The target is the enamine deaminase RidA from Alphaproteobacteria.

Target sequence: MTSGIPLKKTEPRAIVPDDMRDLVRDWRMSPALVSGDHVFLTGFNGCPVDGPPPADPVAQMRVAFDTVTDVLAADGLDWSSVVDMTSFHVGLRDHLEDFKAIRAEYVRQPYPAWTAIEVAGFAADGVIVELKIVARLPGRAT

Starting minibinder: SSEVERMLRRIEEEGPNMSRKELSRFARREFARAMWKLKEEGLYEEAEELAEKTRRVMRYAQENPDEDGPEFLAAIERIFR

Predicted structure:
């Protein structure tokens, strides 16, 4: 019943961009972890790697999406690999149309599954958005 | 391809003005943009070649975390030679 393609037997491996080593060192978490055919990203919010979140909600959204882009690219992936997204928001009802517009610049068909949800807040002041992403490694056939 | 050539030119032109940290982020974004464009144009083999070179650059960066911007830029150029 198994296809002619052998199943890979792999240990999980971390994807750690060189400017995110502090997440491993200080927080004991991987920016992304490959397990089997899937890549599990840590949550990335509106804080740039080296600064506070922008006050403008749209700018924060771009930071979050661009950071996901950076992590994917560290393993040669892009948004076409993304299969599932959960987005967490403060002020979702006020920001949803802007968020949809920004998100449309990144997501690719077939579109990822998506849940957007309002939360009471985040650990850092001023953060209004966080993205939790699962991607899939592309197949090698064709 | 012309998309990869344009990508490399941007990195070569802008990279000397960047710290190692800035260059790493800039290069990652340029690689992702180029891969996306190649896939949109149906150039899947070229996109896979770019993805492989991207992985080589990122592996190099992980193995050489203390290299400065000029050294890292030279490594990018070498990998894409």
């Amino acid at each position: 019943m198994t296809s002619g393609i052998p199943l890979k037997k792999t240990e999980p491996r971390a994807i750690v961009p060189d400017d995110m080593r502090d997440l491993v060192r200080d927080w004991r978490m991987s920016p992304a972890l490959v397990s089997g055919d899937h890549v599990f990203l840590t949550g990335f919010n509106g804080c740039p790697v080296d600064g506070p979140p922008p006050a403008d909600p749209v700018a924060q959204m771009r930071v979050a999406f661009d950071t996901v882009t950076d992590v994917l690219a560290a393993d040669g992936l892009d948004w076409s690999s993304v299969v599932d997204m959960t987005s967490f928001h403060v002020g979702l009802r006020d920001h949803l149309e802007d968020f949809k517009a920004i998100r449309a610049e990144y997501v690719r068909q077939p579109y990822p599954a998506w849940t957007a949800i309002e939360v009471a807040g985040f650990a850092a002041d001023g953060v209004i958005v966080e993205l939790k992403i699962v991607a899939r490694l592309p197949g090698r056939a064709t | 391809s012309s998309e990869v050539e344009r990508m490399l030119r941007r990195i070569e032109e802008e990279g000397p003005n960047m710290s190692r940290k800035e260059l790493s982020r800039f290069a990652r974004r340029e690689f992702a943009r180029a891969m996306w464009k190649l896939k949109e144009e149906g150039l899947y083999e070229e996109a896979e070649e770019l993805a492989e070179k991207t992985r080589r650059v990122m592996r190099y960066a992980q193995e050489n975390p203390d290299e400065d911007g000029p050294e890292f830029l030279a490594a990018i150029e070498r990998i894409f030679r």

Every structure and every effect on binding described here comes from computation, and none from measurement.

What does S24D+W36D+A75E do to the binder? Binder positions 24 and 36 lie in helix 2, and 75 in helix 4. Each mutant is built from and compared with the reference, the best design so far. For now that is the starting design, which has no reliable placement on the target and so no contacts to report.

Prediction: The mutant ranks worse. It also lacks a reliable placement, so contacts cannot explain the result.

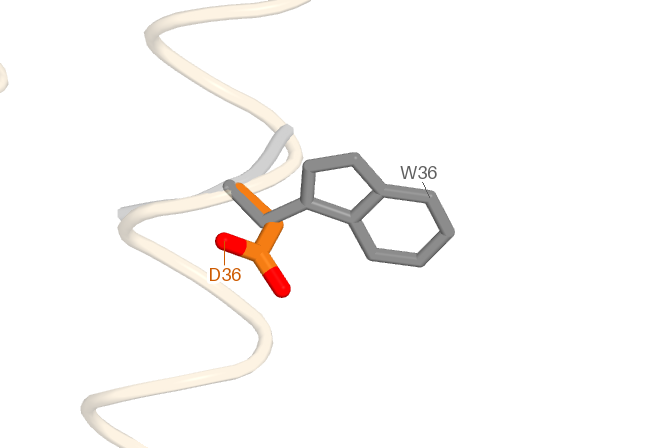
W36D, with the old binder overlaid on the new pose and no target residue near enough to draw; close-ups show the old side chain gray, the new one orange and target residues blue. In every panel, a dashed line is a polar contact in that particular model; the text follows the consensus of the predictions, so the two can differ.

What about S24R+Q62D, which puts a positive charge in helix 2 and a negative one in helix 3?

Prediction: It comes out behind. The binding mode stays uncertain, and neither edit can be singled out.

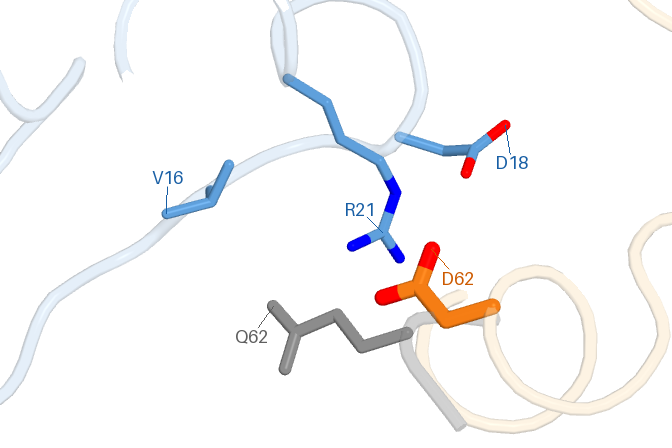
Q62D with target V16, D18 and R21.

How does R20K+T54I fare, exchanging one basic residue for another in helix 2 and removing a hydroxyl from helix 3?

Prediction: It ranks about level, still without a dependable pose. Neither edit is kept.

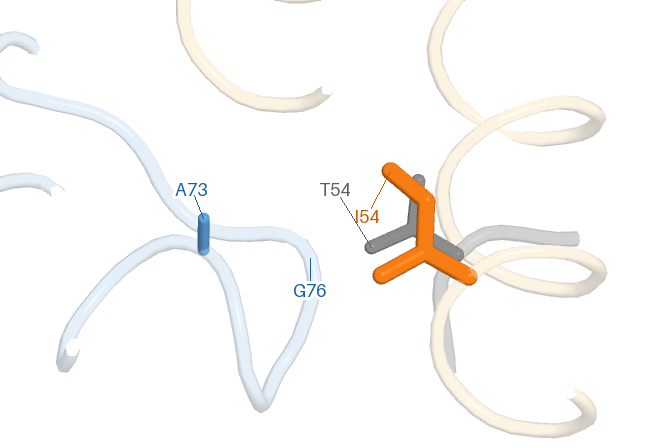
T54I with target A73 and G76.

What follows from R29A+K39E+T54S, which takes two positive charges from helix 2 and shrinks a side chain in helix 3?

Prediction: Binding is expected to be weaker. A more negative binder may suit this target less well, but there is no trustworthy pose to support that idea.

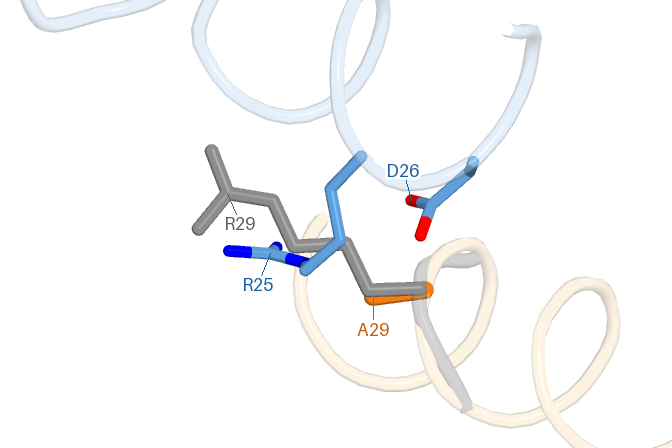
R29A with target R25 and D26, the old binder overlaid on the new pose.

Does M58L, a branched hydrophobic residue for a flexible one in helix 3, make a difference?

Prediction: It is inferior by the score. The binder remains unplaced, leaving the cause open.

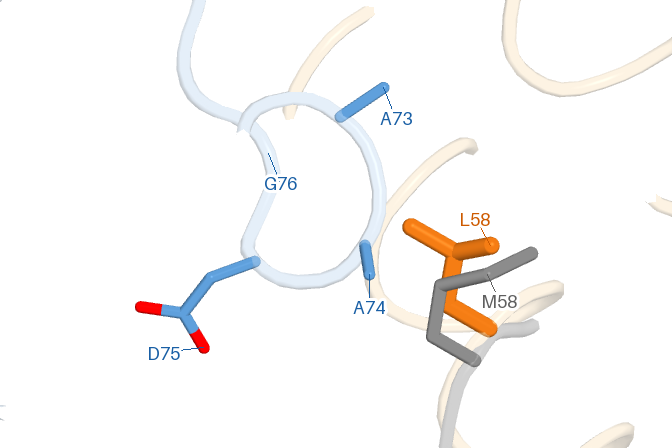
M58L with target A73, A74, D75 and G76.

What happens when E40D shortens an acidic side chain in helix 2?

Prediction: The ranking is essentially unchanged, and no clear pose emerges. The starting design remains the reference.

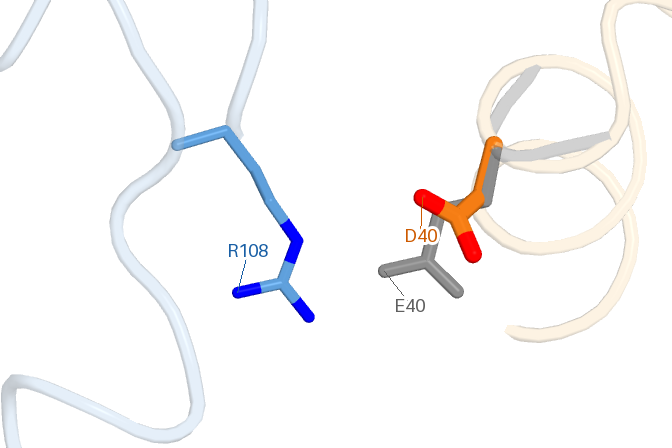
E40D with target R108.

How does R28M+M35I+A51T compare? It removes a charge from helix 2 and adds a branched residue to each of helices 2 and 3.

Prediction: This mutant ranks worse. With no settled pose, the loss cannot be traced to any one edit.

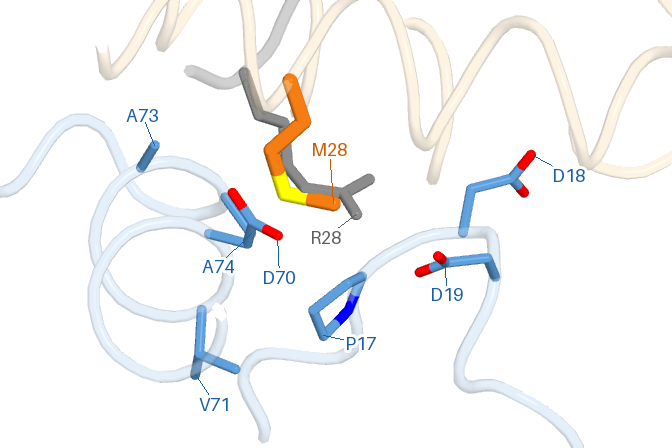
R28M with target P17, D18, D19, D70, V71, A73 and A74.

What does an aromatic ring in helix 2 do, as M35Y?

Prediction: It falls behind the reference. Its position on the target is too uncertain to suggest why.

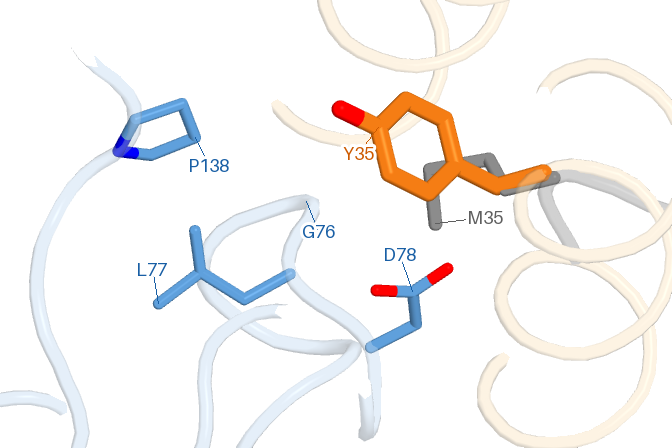
M35Y with target G76, L77, D78 and P138.

And W36E, which turns a large aromatic residue in helix 2 into an acid?

Prediction: Predicted binding is weaker, again without a credible pose. Both mutants with an acid here have lost ground, though only this one isolates the position.

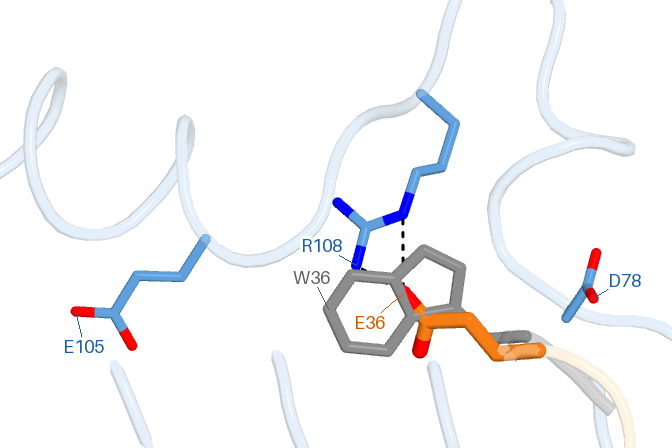
W36E with target D78, E105 and R108.

What does R28M do alone, replacing a helix 2 arginine that has no assignable contacts?

Prediction: It comes out far ahead and becomes the reference. The binder now has a well-defined pose, with M28 resting against target D70, A73 and A74. A flexible, nonpolar side chain plausibly fits the small alanines of this target helix. The earlier loss with R28M+M35I+A51T suggests that one or both companion edits cancelled the benefit.

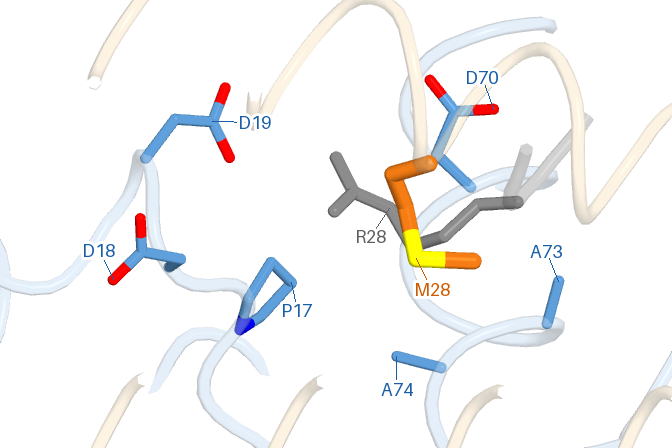
R28M with target P17, D18, D19, D70, A73 and A74.

What is the effect of S24D on this reference? Binder S24, in helix 2, hydrogen-bonds to target D18 and lies against both D18 and D19.

Prediction: The mutant is expected to be a much weaker binder, and the defined pose is lost. The likely cause is repulsion between the new aspartate and the acidic target loop.

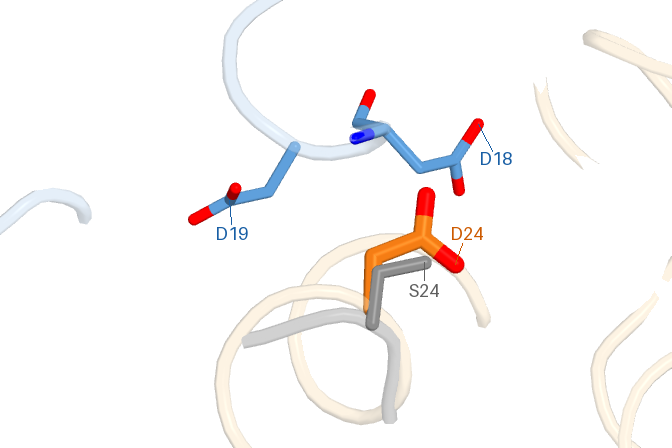
S24D with target D18 and D19, the mutant overlaid on the earlier pose.

How does R20K fare by itself? Binder R20, in helix 2, forms a salt bridge with target D18 and sits near the like-charged target R21.

Prediction: It ranks far worse, with no reliable pose. The charge is unchanged, so in this reference the broader hydrogen-bonding head of arginine may be what holds target D18.

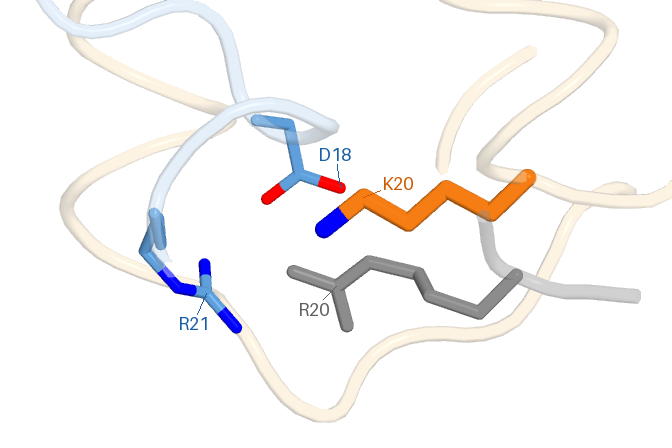
R20K with target D18 and R21.

What about K39N? From helix 2, binder K39 lies against target D78, forms a salt bridge with it and hydrogen-bonds to the backbone of target G76.

Prediction: Predicted binding is weaker. N39 retains only a hydrogen bond to target D78, probably because asparagine has neither the charge nor the reach of lysine.

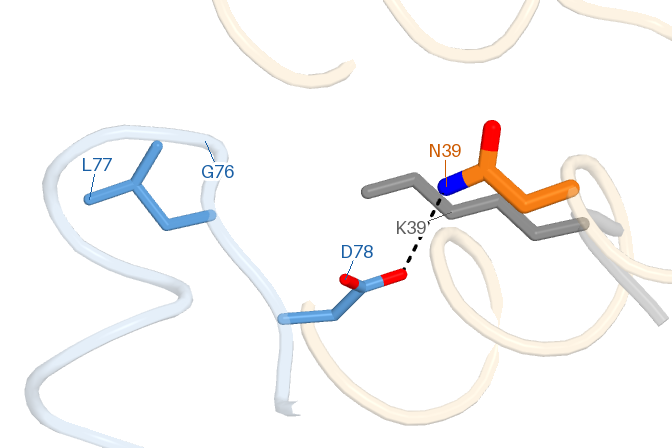
K39N with target G76, L77 and D78.

What does T54W do in helix 3, where the binder's threonine touches target A74?

Prediction: It is superior by the score and becomes the reference. W54 hydrogen-bonds to the backbone of target A73, and the pose shifts. Binder F31 now meets target A73 and G76, and binder K39 bonds to target S80, while some contacts go, including the salt bridge from binder R25 to target D50. The indole, both bulky and a hydrogen-bond donor, may seat the binder better on the end of the target helix.

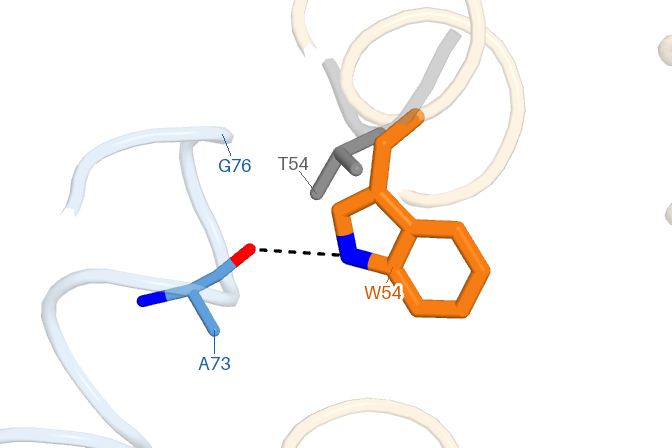
T54W with target A73 and G76, the old binder overlaid on the new pose.

What happens with W54M, which replaces the ring bonded to the backbone of target A73?

Prediction: It comes out far behind. M54 touches target A73 and A74 but cannot donate the hydrogen bond. Binder M28 and F31 lose contact with target A73, and F31 with target G76 too, despite new polar contacts elsewhere. Hydrophobicity alone apparently cannot replace the indole's shape and donor.

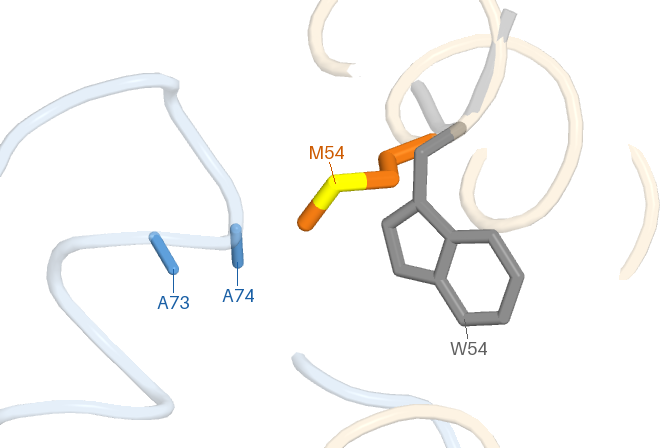
W54M with target A73 and A74, the old binder overlaid on the new pose.

How does W36K+E48F compare? Binder W36, in helix 2, leans on target R108, while binder E48, in helix 3, has no consistent partner.

Prediction: The mutant ranks better, and both edits enter the reference. The contacts explain little: K36 sits near the like-charged target R108, and F48 only grazes target G139. Binder R55 gains a hydrogen bond to the backbone of target D75, but binder S24 loses its bond to target D18. Neither edit can be credited alone.

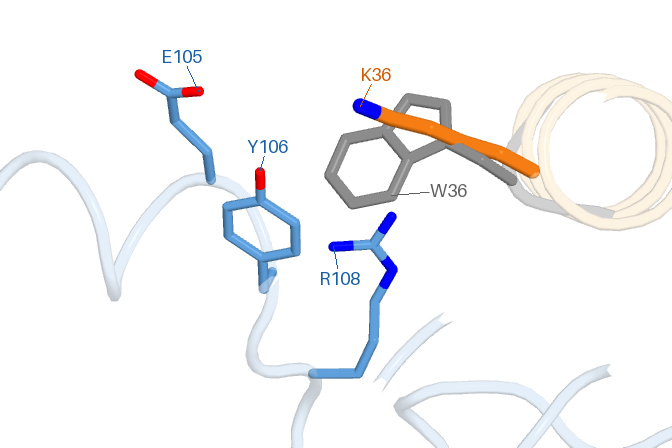
W36K with target E105, Y106 and R108.

What follows from F48H+R59Q in helix 3? Binder F48 brushes target G139, and binder R59 lies close to another positive charge, target R13.

Prediction: Binding is expected to be weaker. Neither new residue finds a steady partner, and binder R55 loses its bond to the backbone of target D75, although binder S24 regains its bond to target D18. Any relief of repulsion seems to be outweighed, but the two edits cannot be separated.

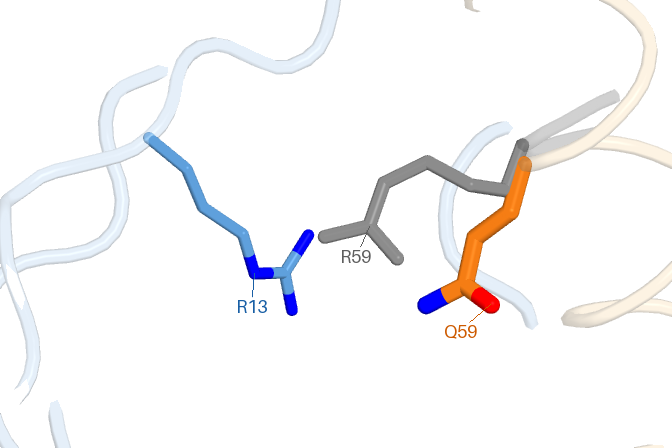
R59Q with target R13.

What does R20K+M28R+A75E do? In helix 2, binder R20 pairs with target D18, and binder M28 rests on target D70, A73 and A74. Binder A75, in helix 4, has no lasting target contact.

Prediction: It comes out ahead and becomes the reference. K20 keeps the salt bridge to target D18, and E75 has no steady partner. R28 still covers target A73 and A74, reaches target P17, forms a salt bridge with target D19 and hydrogen-bonds to the backbone of target D70. Its long stem may stand in for methionine while its tip adds polar bonds, though no mutant isolates this. R20K and arginine at 28 both fared poorly earlier, so their value appears to depend on the rest of the binder.

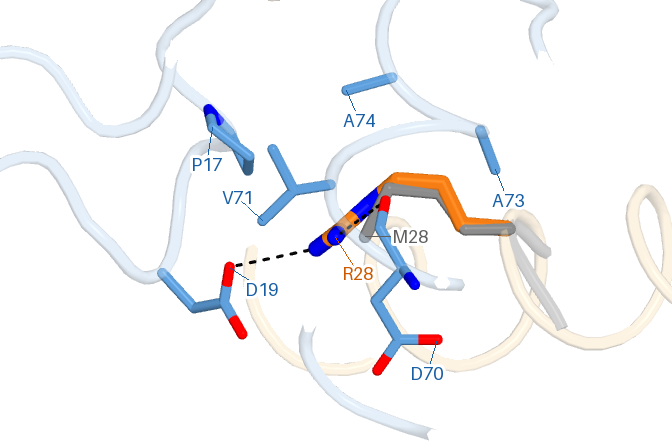
M28R with target P17, D19, D70, V71, A73 and A74.

What is the effect of A51Y in helix 3, where the binder's alanine just skims target G76?

Prediction: It is far inferior by the score. Y51 presses against target G76, L77 and P138, and some other contacts form, but binder R28 loses target P17 and binder K21 loses target D18. The large ring may wedge the binder away from that loop.

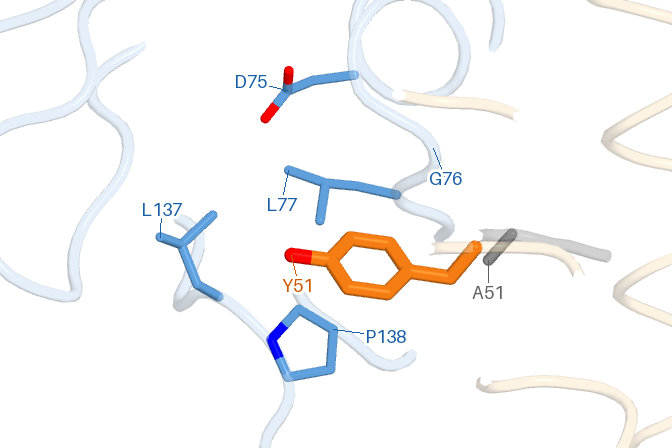
A51Y with target D75, G76, L77, L137 and P138.

The best design overall is the reference produced by R20K+M28R+A75E. It ranks far better than the start and has a confidently modelled interface. It carries R20K+W36K+E48F+T54W+A75E, with position 28 back at its original arginine.

Final sequence: SSEVERMLRRIEEEGPNMSKKELSRFARREFARAMKKLKEEGLYEEAFELAEKWRRVMRYAQENPDEDGPEFLAEIERIFR

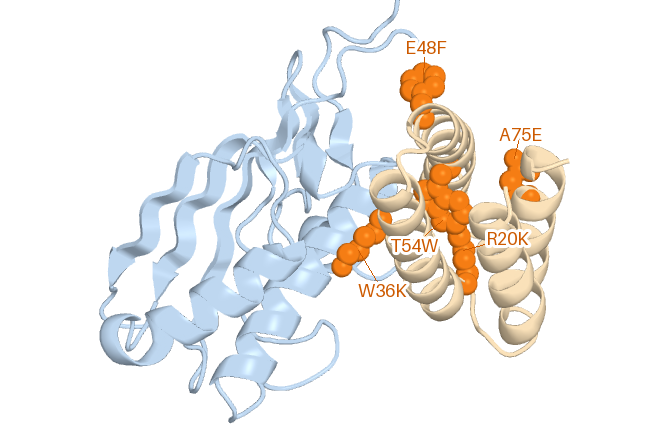
The final complex, with the target pale blue, the binder pale orange and side chains that differ from the start as orange spheres.

What does this target want from a binder? The predictions favor long, basic side chains along helix 2, facing the target's aspartates. Binder K20 pairs with target D18, R25 with target D19 and D50, R28 with target D19, R29 with target D70, and K39 with target D78.

They also favor nonpolar cover for target A73, A74 and G76, supplied by binder F31, M58 and the stem of R28, along with a tryptophan at binder position 54 that bonds to the backbone of target A73. In helix 3, binder R55 and R59 meet target D75, and binder Q62 bonds to the backbone of target A14 and V16, though no mutant isolates these roles.

The predictions argue against an acid at binder position 24, a short neutral residue at 39, methionine at 54 and a bulky ring at 51. Even a lysine-for-arginine exchange at 20 needs checking in the design that will carry it.